The surface this binder covers is an exposed stretch of beta strand, with the helices and loops beside it, on an HTH merR-type domain-containing protein from Brevundimonas. The binder is a 71-residue miniprotein. All structures and outcomes here come from computation, and none from experiment.

Target sequence: MSNPVIRRSEMLRLVGIGARQFDAMLHRDQLPWPKREASRGWAEFSTDDAFRLAITWALVGMGQGYDDATNLVRVNYELVSKRRGKVGEDLFFGVFLTRLKSEDEAVRTHLAVAAPWSELPCEMARLRDLVSSGEPIIAHTFVNATETMRDLLANADREGLVDRSLKTLARKVGAL

Starting binder sequence: RLLDMKNFISIFVFYEVVEPADPNFSPESLEKMEKAIRVLEEMGAQFYVSNGKIYIVFKNFEEVKEFLERL

Folding the sequences together gives this model.
């Protein structure tokens, strides 16, 4: 259960990120998992690593900056990975943006959420109740985490890389 | 069912000191960043520092308010 083995090249093929792009992200500390001890090579990756990276790549593909996308996933991945899967109900992951800002403070508040599409309006209403100063939710950015996993599964099937670990995660997020 | 709902939301806050590429940059900006980190450590907050920004998870907006008051 400890260290499933996906080689770097295999992970990159599952996600669809080129090696040069990944190296650039690595050099800039723009990877969506907690910093790892000084082991060289990054030779062993998990299916969770692949999924974290795939979600990050989808957010970047929507125009979110690399630092913001990677840190959103790095810090909030458990909102996605701990959901019980439901067939037929896609899980969305992302942020609501509020206008909570002081002219003397460089603070931007994003409210990270993982929820089915049908539940996002209710989540937004609950978040308004949490904003005591009347600051509105002014924007949002979401990706379909379930469809992101479906893409990983399709790539894994084509590459002969589907295994129990990937299927388990896929079922959790409703992709199987 | 109620347990699953509690895990849907994280109050995810970006804190950054905006520094233009300007020869008039103030050392006070660096002190603000260091103070923010100290306050977050004292509050026991979950945070991560990356590329001149602090990414913070708060349990509720009262913690956000406390953070802003202590800055």
């Amino acid at each position: 259960m400890s260290n499933p083995v996906i080689r770097r090249s295999e992970m990159l093929r599952l996600v669809g990120i080129g090696a040069r792009q990944f190296d650039a992200m690595l050099h800039r500390d723009q990877l969506p998992w907690p910093k790892r001890e000084a082991s060289r090579g990054w030779a062993e990756f998990s299916t969770d690593d692949a999924f974290r990276l795939a979600i990050t790549w989808a957010l970047v593909g929507m125009g979110q900056g690399y630092d913001d996308a990677t840190n959103l996933v790095r810090v909030n991945y458990e909102l996605v990975s701990k959901r019980r899967g439901k067939v037929g109900e896609d899980l969305f992951f992302g942020v609501f943006l509020t206008r909570l800002k002081s002219e003397d403070e460089a603070v931007r508040t994003h409210l990270a959420v993982a929820a089915p599409w049908s539940e996002l309006p209710c989540e937004m209403a609950r978040l308004r109740d949490l904003v005591s100063s009347g600051e509105p939710i002014i924007a949002h950015t979401f990706v379909n985490a379930t469809e992101t996993m479906r893409d990983l599964l399709a790539n894994a099937d084509r590459e002969g890389l589907v295994d129990r670990s990937l299927k388990t995660l896929a079922r959790k997020v409703g992709a199987l | 069912r109620l347990l699953d709902m509690k895990n849907f939301i994280s109050i995810f806050v970006f804190y950054e000191v905006v520094e233009p590429a300007d020869p008039n940059f103030s050392p006070e900006s660096l002190e603000k960043m260091e103070k923010a980190i100290r306050v977050l450590e004292e509050m026991g907050a979950q945070f991560y520092v990356s590329n001149g920004k602090i990414y913070i998870v708060f349990k509720n907006f009262e913690e956000v308010k406390e953070f802003l008051e202590r800055l």

Every substitution is in the binder, and each variant is made from the best design so far, called the working design.

## Positions 5 and 14

How does Met5Glu/Phe14Ile alter the way the binder recognises the target? Met5 lies in a loop and Phe14 in the first strand, and neither has known partners because the starting design cannot be placed reliably.

Predicted recognition improves, and this variant becomes the working design. Ile14 makes a backbone hydrogen bond with the target's Arg108 and rests against that residue and His110, while Glu5 finds no lasting contact. Beta-branched isoleucine suits a strand and may help it pair with the target's, though neither substitution is tested alone.

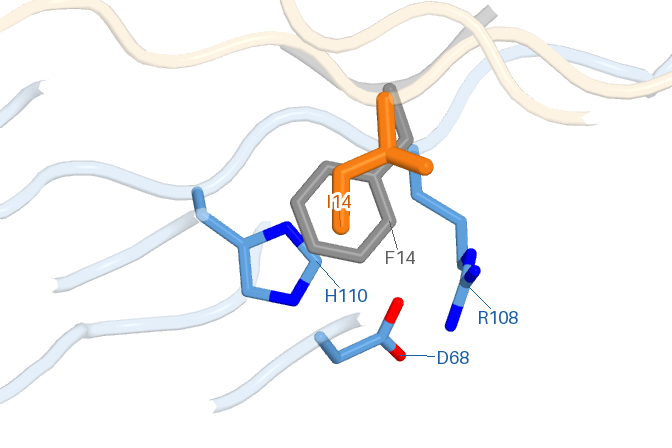
Phe14Ile beside the target's Asp68, Arg108 and His110, with the old side chain gray, the new one orange and target residues blue. Only one of the repeated predictions is pictured each time, with dashes for its possible hydrogen bonds; only those that persist from model to model count as bonds in the text.

## Positions 7, 55 and 68

Is this a worse binder after Asn7Phe/Tyr55Trp/Leu68Met? Loop residue Asn7 grazes the target's Arg126. Tyr55, in the third strand, hydrogen-bonds to the target's Asp68 and leans on it and Asn71, while Leu68, in the second helix, meets the target's Leu100 and Val107.

Yes, it is predicted to bind far worse and is dropped. No reliable pose remains. Losing the tyrosine hydroxyl may matter, but the three effects cannot be separated.

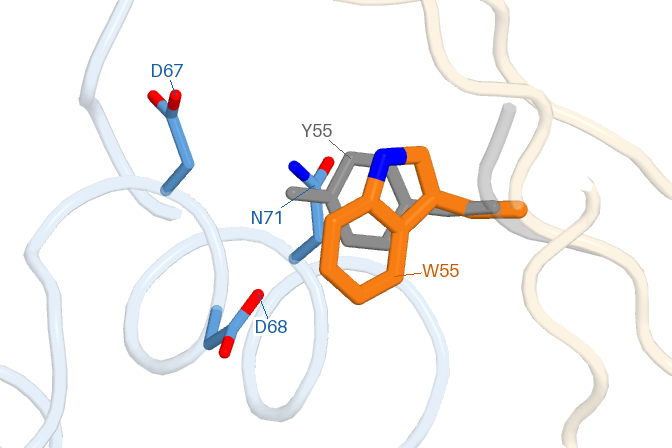
Tyr55Trp near the target's Asp67, Asp68 and Asn71.

## Positions 7, 10, 55 and 68

Does Asn7Ser/Ser10Asn/Tyr55Glu/Leu68Phe outperform the working design? Three positions are those just described. The fourth, Ser10 in the first strand, hydrogen-bonds to the target's Asn76 and pairs its backbone with the target's Ala112.

No, it underperforms badly in the prediction and is set aside. The model cannot settle on a placement. Glu55 would bring negative charge near the target's Asp68, one possible cause among several.

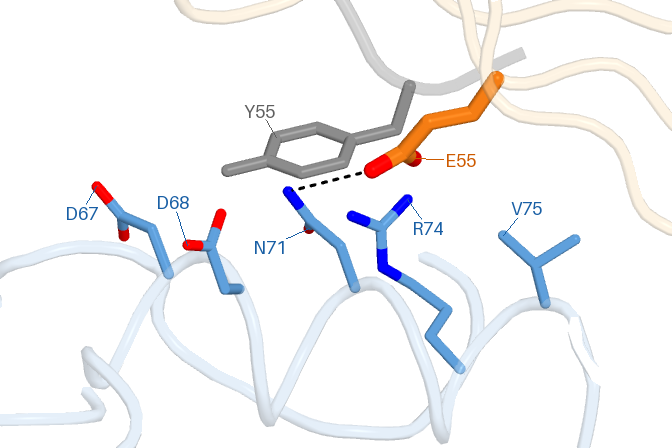
Tyr55Glu with the target's Asp67, Asp68, Asn71 and Arg74.

## Positions 2, 16 and 48

What does Leu2Phe/Glu16Asp/Tyr48Trp do to recognition? Leu2 has no regular partner. Glu16, in the first strand, pairs its backbone with the target's Ala106 and forms a salt bridge with its Arg108. Tyr48, in the second strand, lies against and hydrogen-bonds to the target's Arg74.

Predicted recognition is essentially unchanged, so the working design stays. Asp16 keeps both interactions, and Phe2 remains unengaged. Trp48 trades the target's Arg74 for its Val75, and the binder's Ile9 gains contact with the target's Arg126, so gains may offset losses.

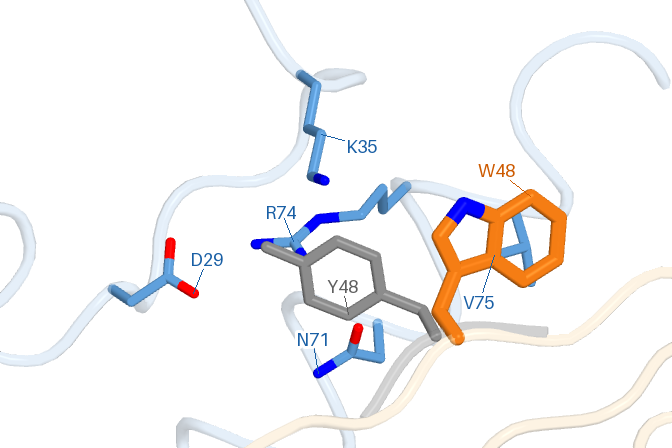
Tyr48Trp among the target's Asp29, Lys35, Arg74 and Val75.

## Position 10

Does Ser10Phe leave a worse binder? The serine's hydrogen bonds go to the target's Asn76 and Ala112 backbone.

Yes, predicted binding is worse, and the serine stays. Phe10 keeps the backbone pairing and presses on the target's Asn76 and Leu79, but loses the bond to Asn76. The binder's Val64 also leaves the target's Leu100. Nonpolar bulk seems a poor exchange for a small polar group here.

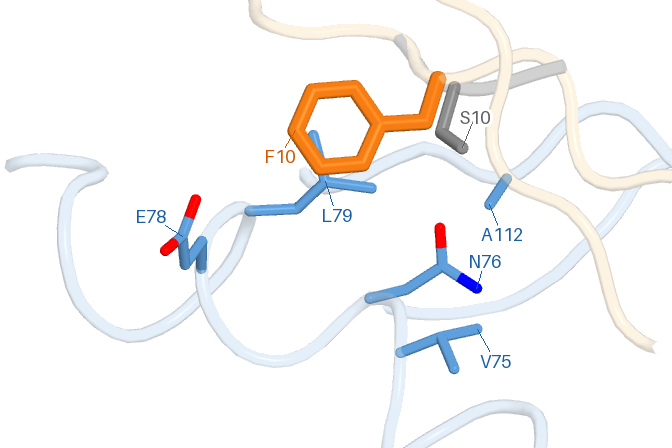
Ser10Phe beside the target's Asn76, Leu79 and Ala112.

## Positions 6, 9 and 16

Can Lys6Asn/Ile9Ser/Glu16Arg outperform the working design? Loop residue Lys6 has no stable contact, Ile9 in the first strand touches the target's Leu127, and Glu16 holds the salt bridge to the target's Arg108.

Yes, it is predicted to bind better, and all three substitutions carry forward. Ser9 touches the target's Val113 and Leu127 and hydrogen-bonds to its Arg126, while the binder's Phe12 gains a hydrogen bond to the target's His110. Asn6 stays free. Arg16 keeps its backbone pairing but puts like charges together, and the binder's Phe61 and Val64 lose the target's Leu130 and Leu100, respectively. The new hydrogen bonds may outweigh these costs.

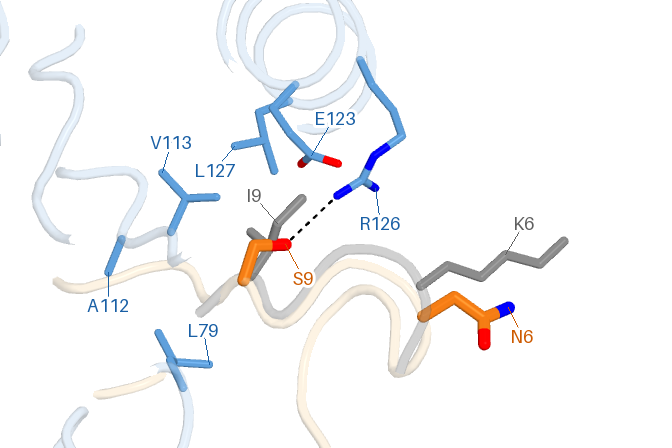
Ile9Ser and Lys6Asn, with the target's Val113, Glu123, Arg126 and Leu127.

## Positions 7, 12 and 14

How does recognition respond to Asn7Ala/Phe12Met/Ile14Phe? Asn7 only brushes the target's Arg126. Phe12, in the first strand, nestles against the target's Asn71, Leu72, Val75 and His110, and pairs its backbone with the last. Ile14 touches the target's Asp68 and His110 and pairs with its Arg108.

Predicted recognition worsens sharply, and the variant is discarded. It has no dependable pose, like the starting design, which also has Phe14. Either that reversion or losing the ring at 12 could be responsible.

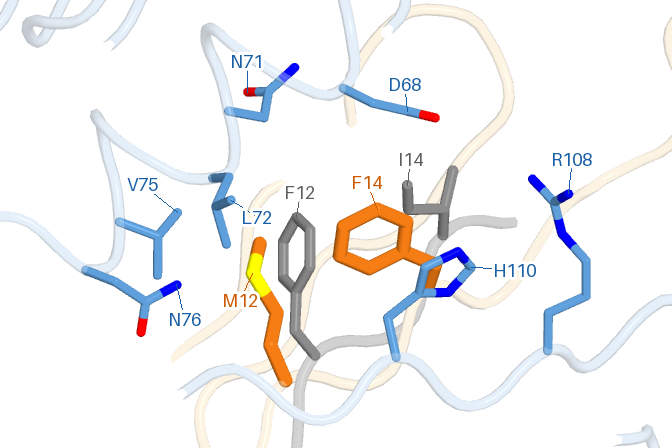
Phe12Met and Ile14Phe with the target's Asp68, Leu72, Val75, Arg108 and His110.

## Position 61

Is the binder worse after Phe61Asp? This second-helix phenylalanine rests on the target's Val131.

Yes, it is expected to bind far worse, so Phe61 stays. Asp61 forms a salt bridge with the target's Arg126 and touches its Leu130, but the pose shifts. Despite some new contacts elsewhere, the binder's Phe8 loses the target's Lys82 and Arg83 and its backbone bond to Ala114. A charge on this nonpolar patch apparently pulls the binder out of position.

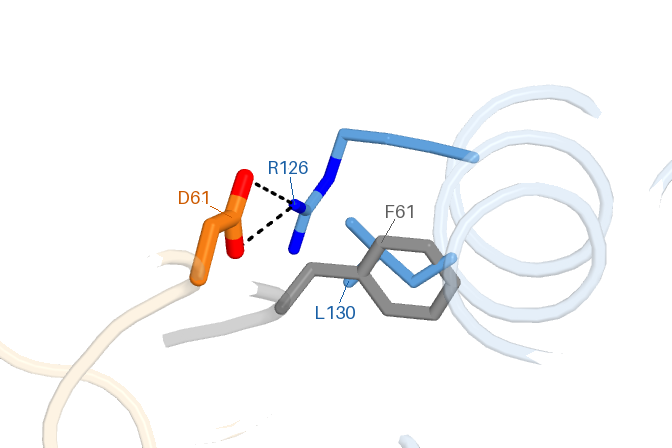
Phe61Asp near the target's Arg126 and Leu130, with the old binder laid onto the new pose.

## Position 12

Does Phe12Val outperform the working design? The ring spans the target's His110 and its helical residues Asn71, Leu72 and Val75.

No, it falls far behind in the prediction and is not kept. No trustworthy pose survives this single substitution. Valine suits a strand but is probably too short to reach across to the helix.

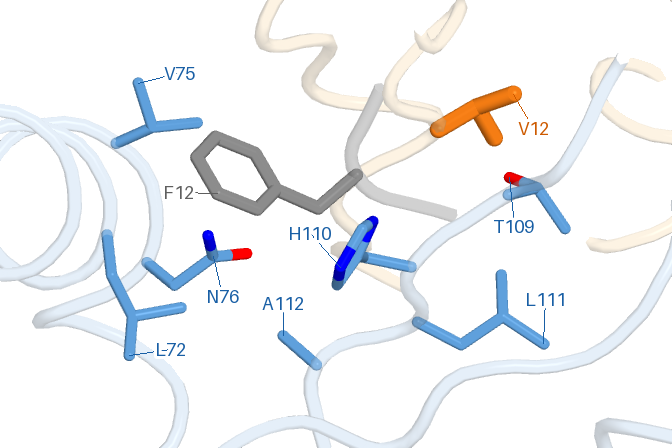
Phe12Val facing the target's Leu72, Val75, Asn76 and His110.

## Positions 10, 14 and 71

How does Ser10Asn/Ile14Ala/Leu71Ile alter recognition? Ser10 bonds to the target's Asn76, Ile14 lies on its Asp68 and His110, and the binder's last residue, Leu71, has no consistent partner.

Modelled recognition worsens, and the working design stands. Asn10 keeps its hydrogen bonds and adds contact with the target's Leu79, while Ile71 stays free. Ala14 retains only its backbone bond, and the binder's Phe8 and Tyr55 lose packing on the target's Lys82 and Asp68, respectively. Reduced packing is a plausible cause.

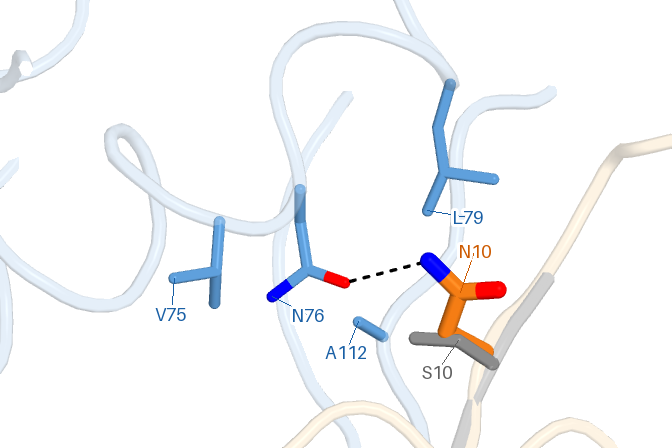
Ser10Asn beside the target's Val75, Asn76, Leu79 and Ala112.

## Positions 8, 14, 15 and 55

Does Phe8Tyr/Ile14Leu/Tyr15Leu/Tyr55Glu make a worse binder? Loop residue Phe8 touches the target's Lys82 and Arg83 and pairs with its Ala114. In the first strand, Ile14 meets the target's Asp68 and His110, and Tyr15 its Ala106 and Val107. Tyr55 bonds to the target's Asp68.

Yes, predicted binding is much worse, and nothing carries forward. The binder can no longer be placed reliably. Glu55 again accompanies a lost pose, consistent with charge repulsion, but three other interface residues change too.

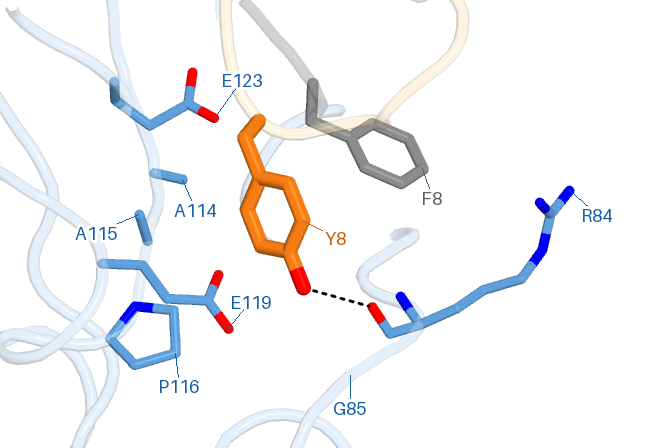
Phe8Tyr near the target's Arg84, Ala114, Pro116 and Glu123.

## Position 7

Does Asn7Ala alone outperform the working design? The asparagine makes only glancing contact with the target's Arg126.

Yes, it comes out ahead in the prediction and is adopted. Ala7 has no persistent contact, and the binder's Phe8 loses the target's Lys82, so the contacts do not explain the gain. The result does suggest that Asn7Ala/Phe12Met/Ile14Phe suffered from its strand substitutions.

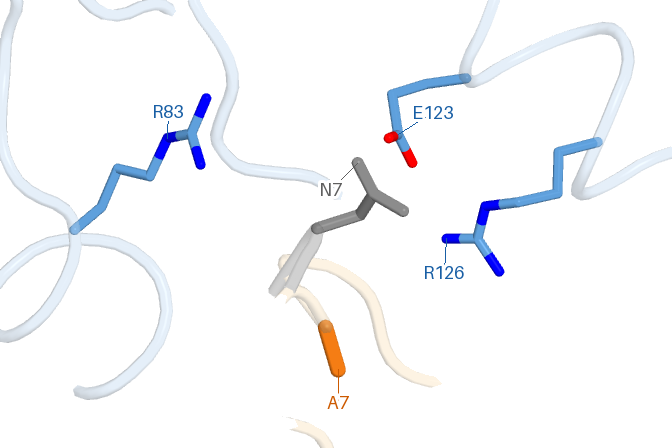
Asn7Ala with the target's Arg83, Glu123 and Arg126.

## Positions 8, 12, 16 and 57

What happens to recognition with Phe8Thr/Phe12Tyr/Arg16Asp/Val57Ala? On the target, Phe8 touches Arg83 and pairs with Ala114, Phe12 lies against Leu72, Val75 and His110, and Arg16 pairs with Ala106. Val57, in the binder's third strand, touches the target's Val75.

Predicted recognition improves, making this the working design. Thr8 adds a hydrogen bond to the target's Glu123, Tyr12 keeps the ring's packing and bonds to the target's Leu72 backbone, and Asp16 restores the salt bridge to its Arg108. Ala57 still reaches Val75. Elsewhere, the binder's Ile14 shifts onto the target's Arg108, and its Asn51 loses a bond to the target's Arg28. The added polar pairings probably help, though none is isolated.

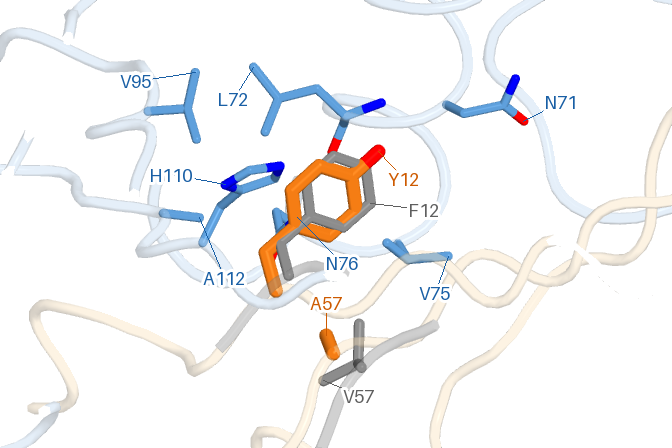
Phe12Tyr and Val57Ala around the target's Leu72, Val75, Asn76 and His110.

## Positions 11, 12, 46 and 50

Is this a worse binder after Ile11Val/Tyr12Phe/Gln46Ala/Ser50Gln? Ile11 skims the target's strand from Thr109 to Leu111, and Tyr12 bonds to its Leu72 backbone. Loop residue Gln46 touches the target's Val75, and second-strand Ser50 hydrogen-bonds to its Asp29.

Yes, it is predicted to bind worse and is passed over. Val11 behaves like isoleucine, but Phe12 loses the bond to Leu72 and Ala46 scarcely reaches Val75. Gln50 bonds to the target's Arg28, Asp29, Asp67, Asn71 and Arg74, while the binder's Tyr48 loses its bond to Arg74. The new network apparently does not repay the losses.

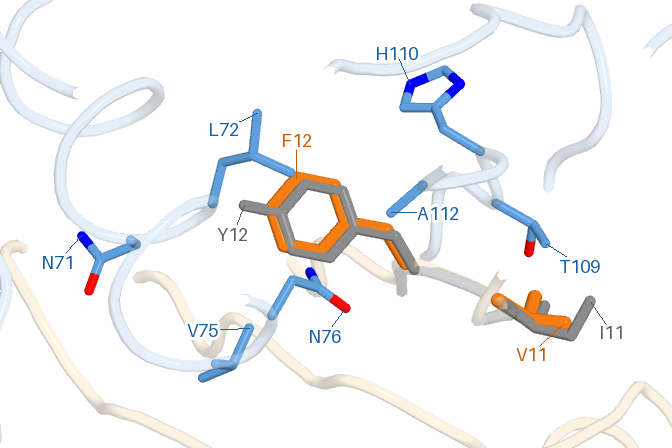
Tyr12Phe and Ile11Val with the target's Asn71, Leu72, Val75, Thr109 and His110.

## Positions 1 and 11

Does Arg1Gly/Ile11Val outperform the working design? Arg1 has no fixed partner, and Ile11 lightly touches the target's Thr109, His110 and Leu111.

No, they are predicted to perform alike, and the working design is retained. The Gly1 backbone bonds to the target's Glu78, and Val11 keeps the same light contacts. Neither position seems to contribute much.

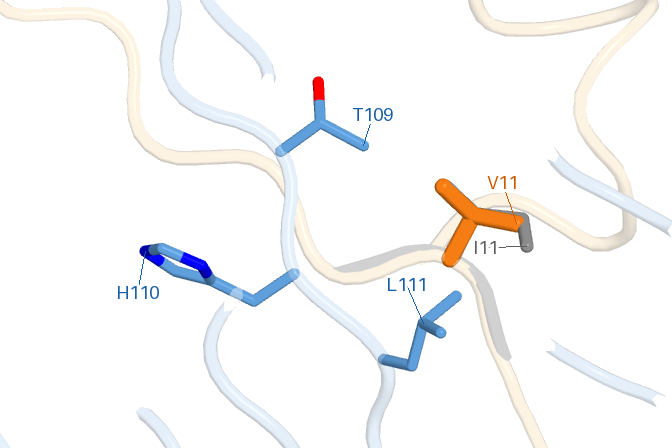
Ile11Val beside the target's Thr109, His110 and Leu111.

## What the target wants

The best design overall comes from Phe8Thr/Phe12Tyr/Arg16Asp/Val57Ala. It has a confident modelled interface and is predicted to bind far better than the start.

Its sequence: RLLDENATSSIYVIYDVVEPADPNFSPESLEKMEKAIRVLEEMGAQFYVSNGKIYIAFKNFEEVKEFLERL

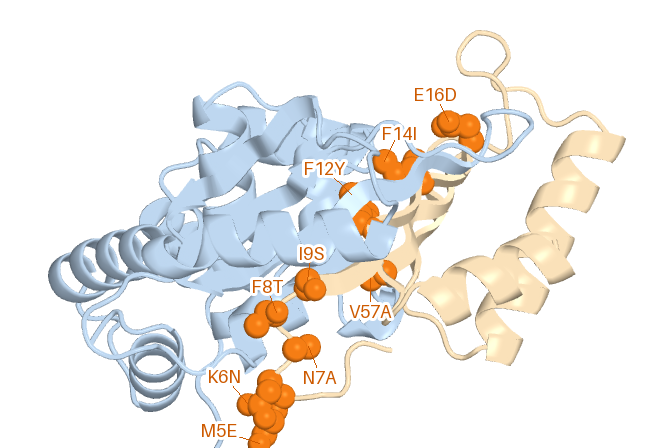
The final complex, with the target pale blue, the binder pale orange and side chains that differ from the start as orange spheres.

The predictions favor a binder that extends the target's sheet, with binder positions 8, 10, 12, 14 and 16 pairing their backbones with the target's Ala114, Ala112, His110, Arg108 and Ala106, respectively. They favor small hydroxyl side chains at 8, 9 and 10, facing the target's Glu123, Arg126 and Asn76, and an aromatic ring at 12, with tyrosine able to bond to the target's Leu72 backbone. Isoleucine at 14 and an acid at 16 suit the target's Arg108, although several of these preferences rest on combined substitutions.

Around that strand, the favored design keeps Tyr48 on the target's Asp29 and Arg74, Tyr55 on its Asn71, and nonpolar Phe61 and Leu68 on its Leu100 and Val107. The predictions argue against a bulky ring at 10, a short side chain at 12 and an acid at 61, and less firmly against phenylalanine at 14 and glutamate at 55.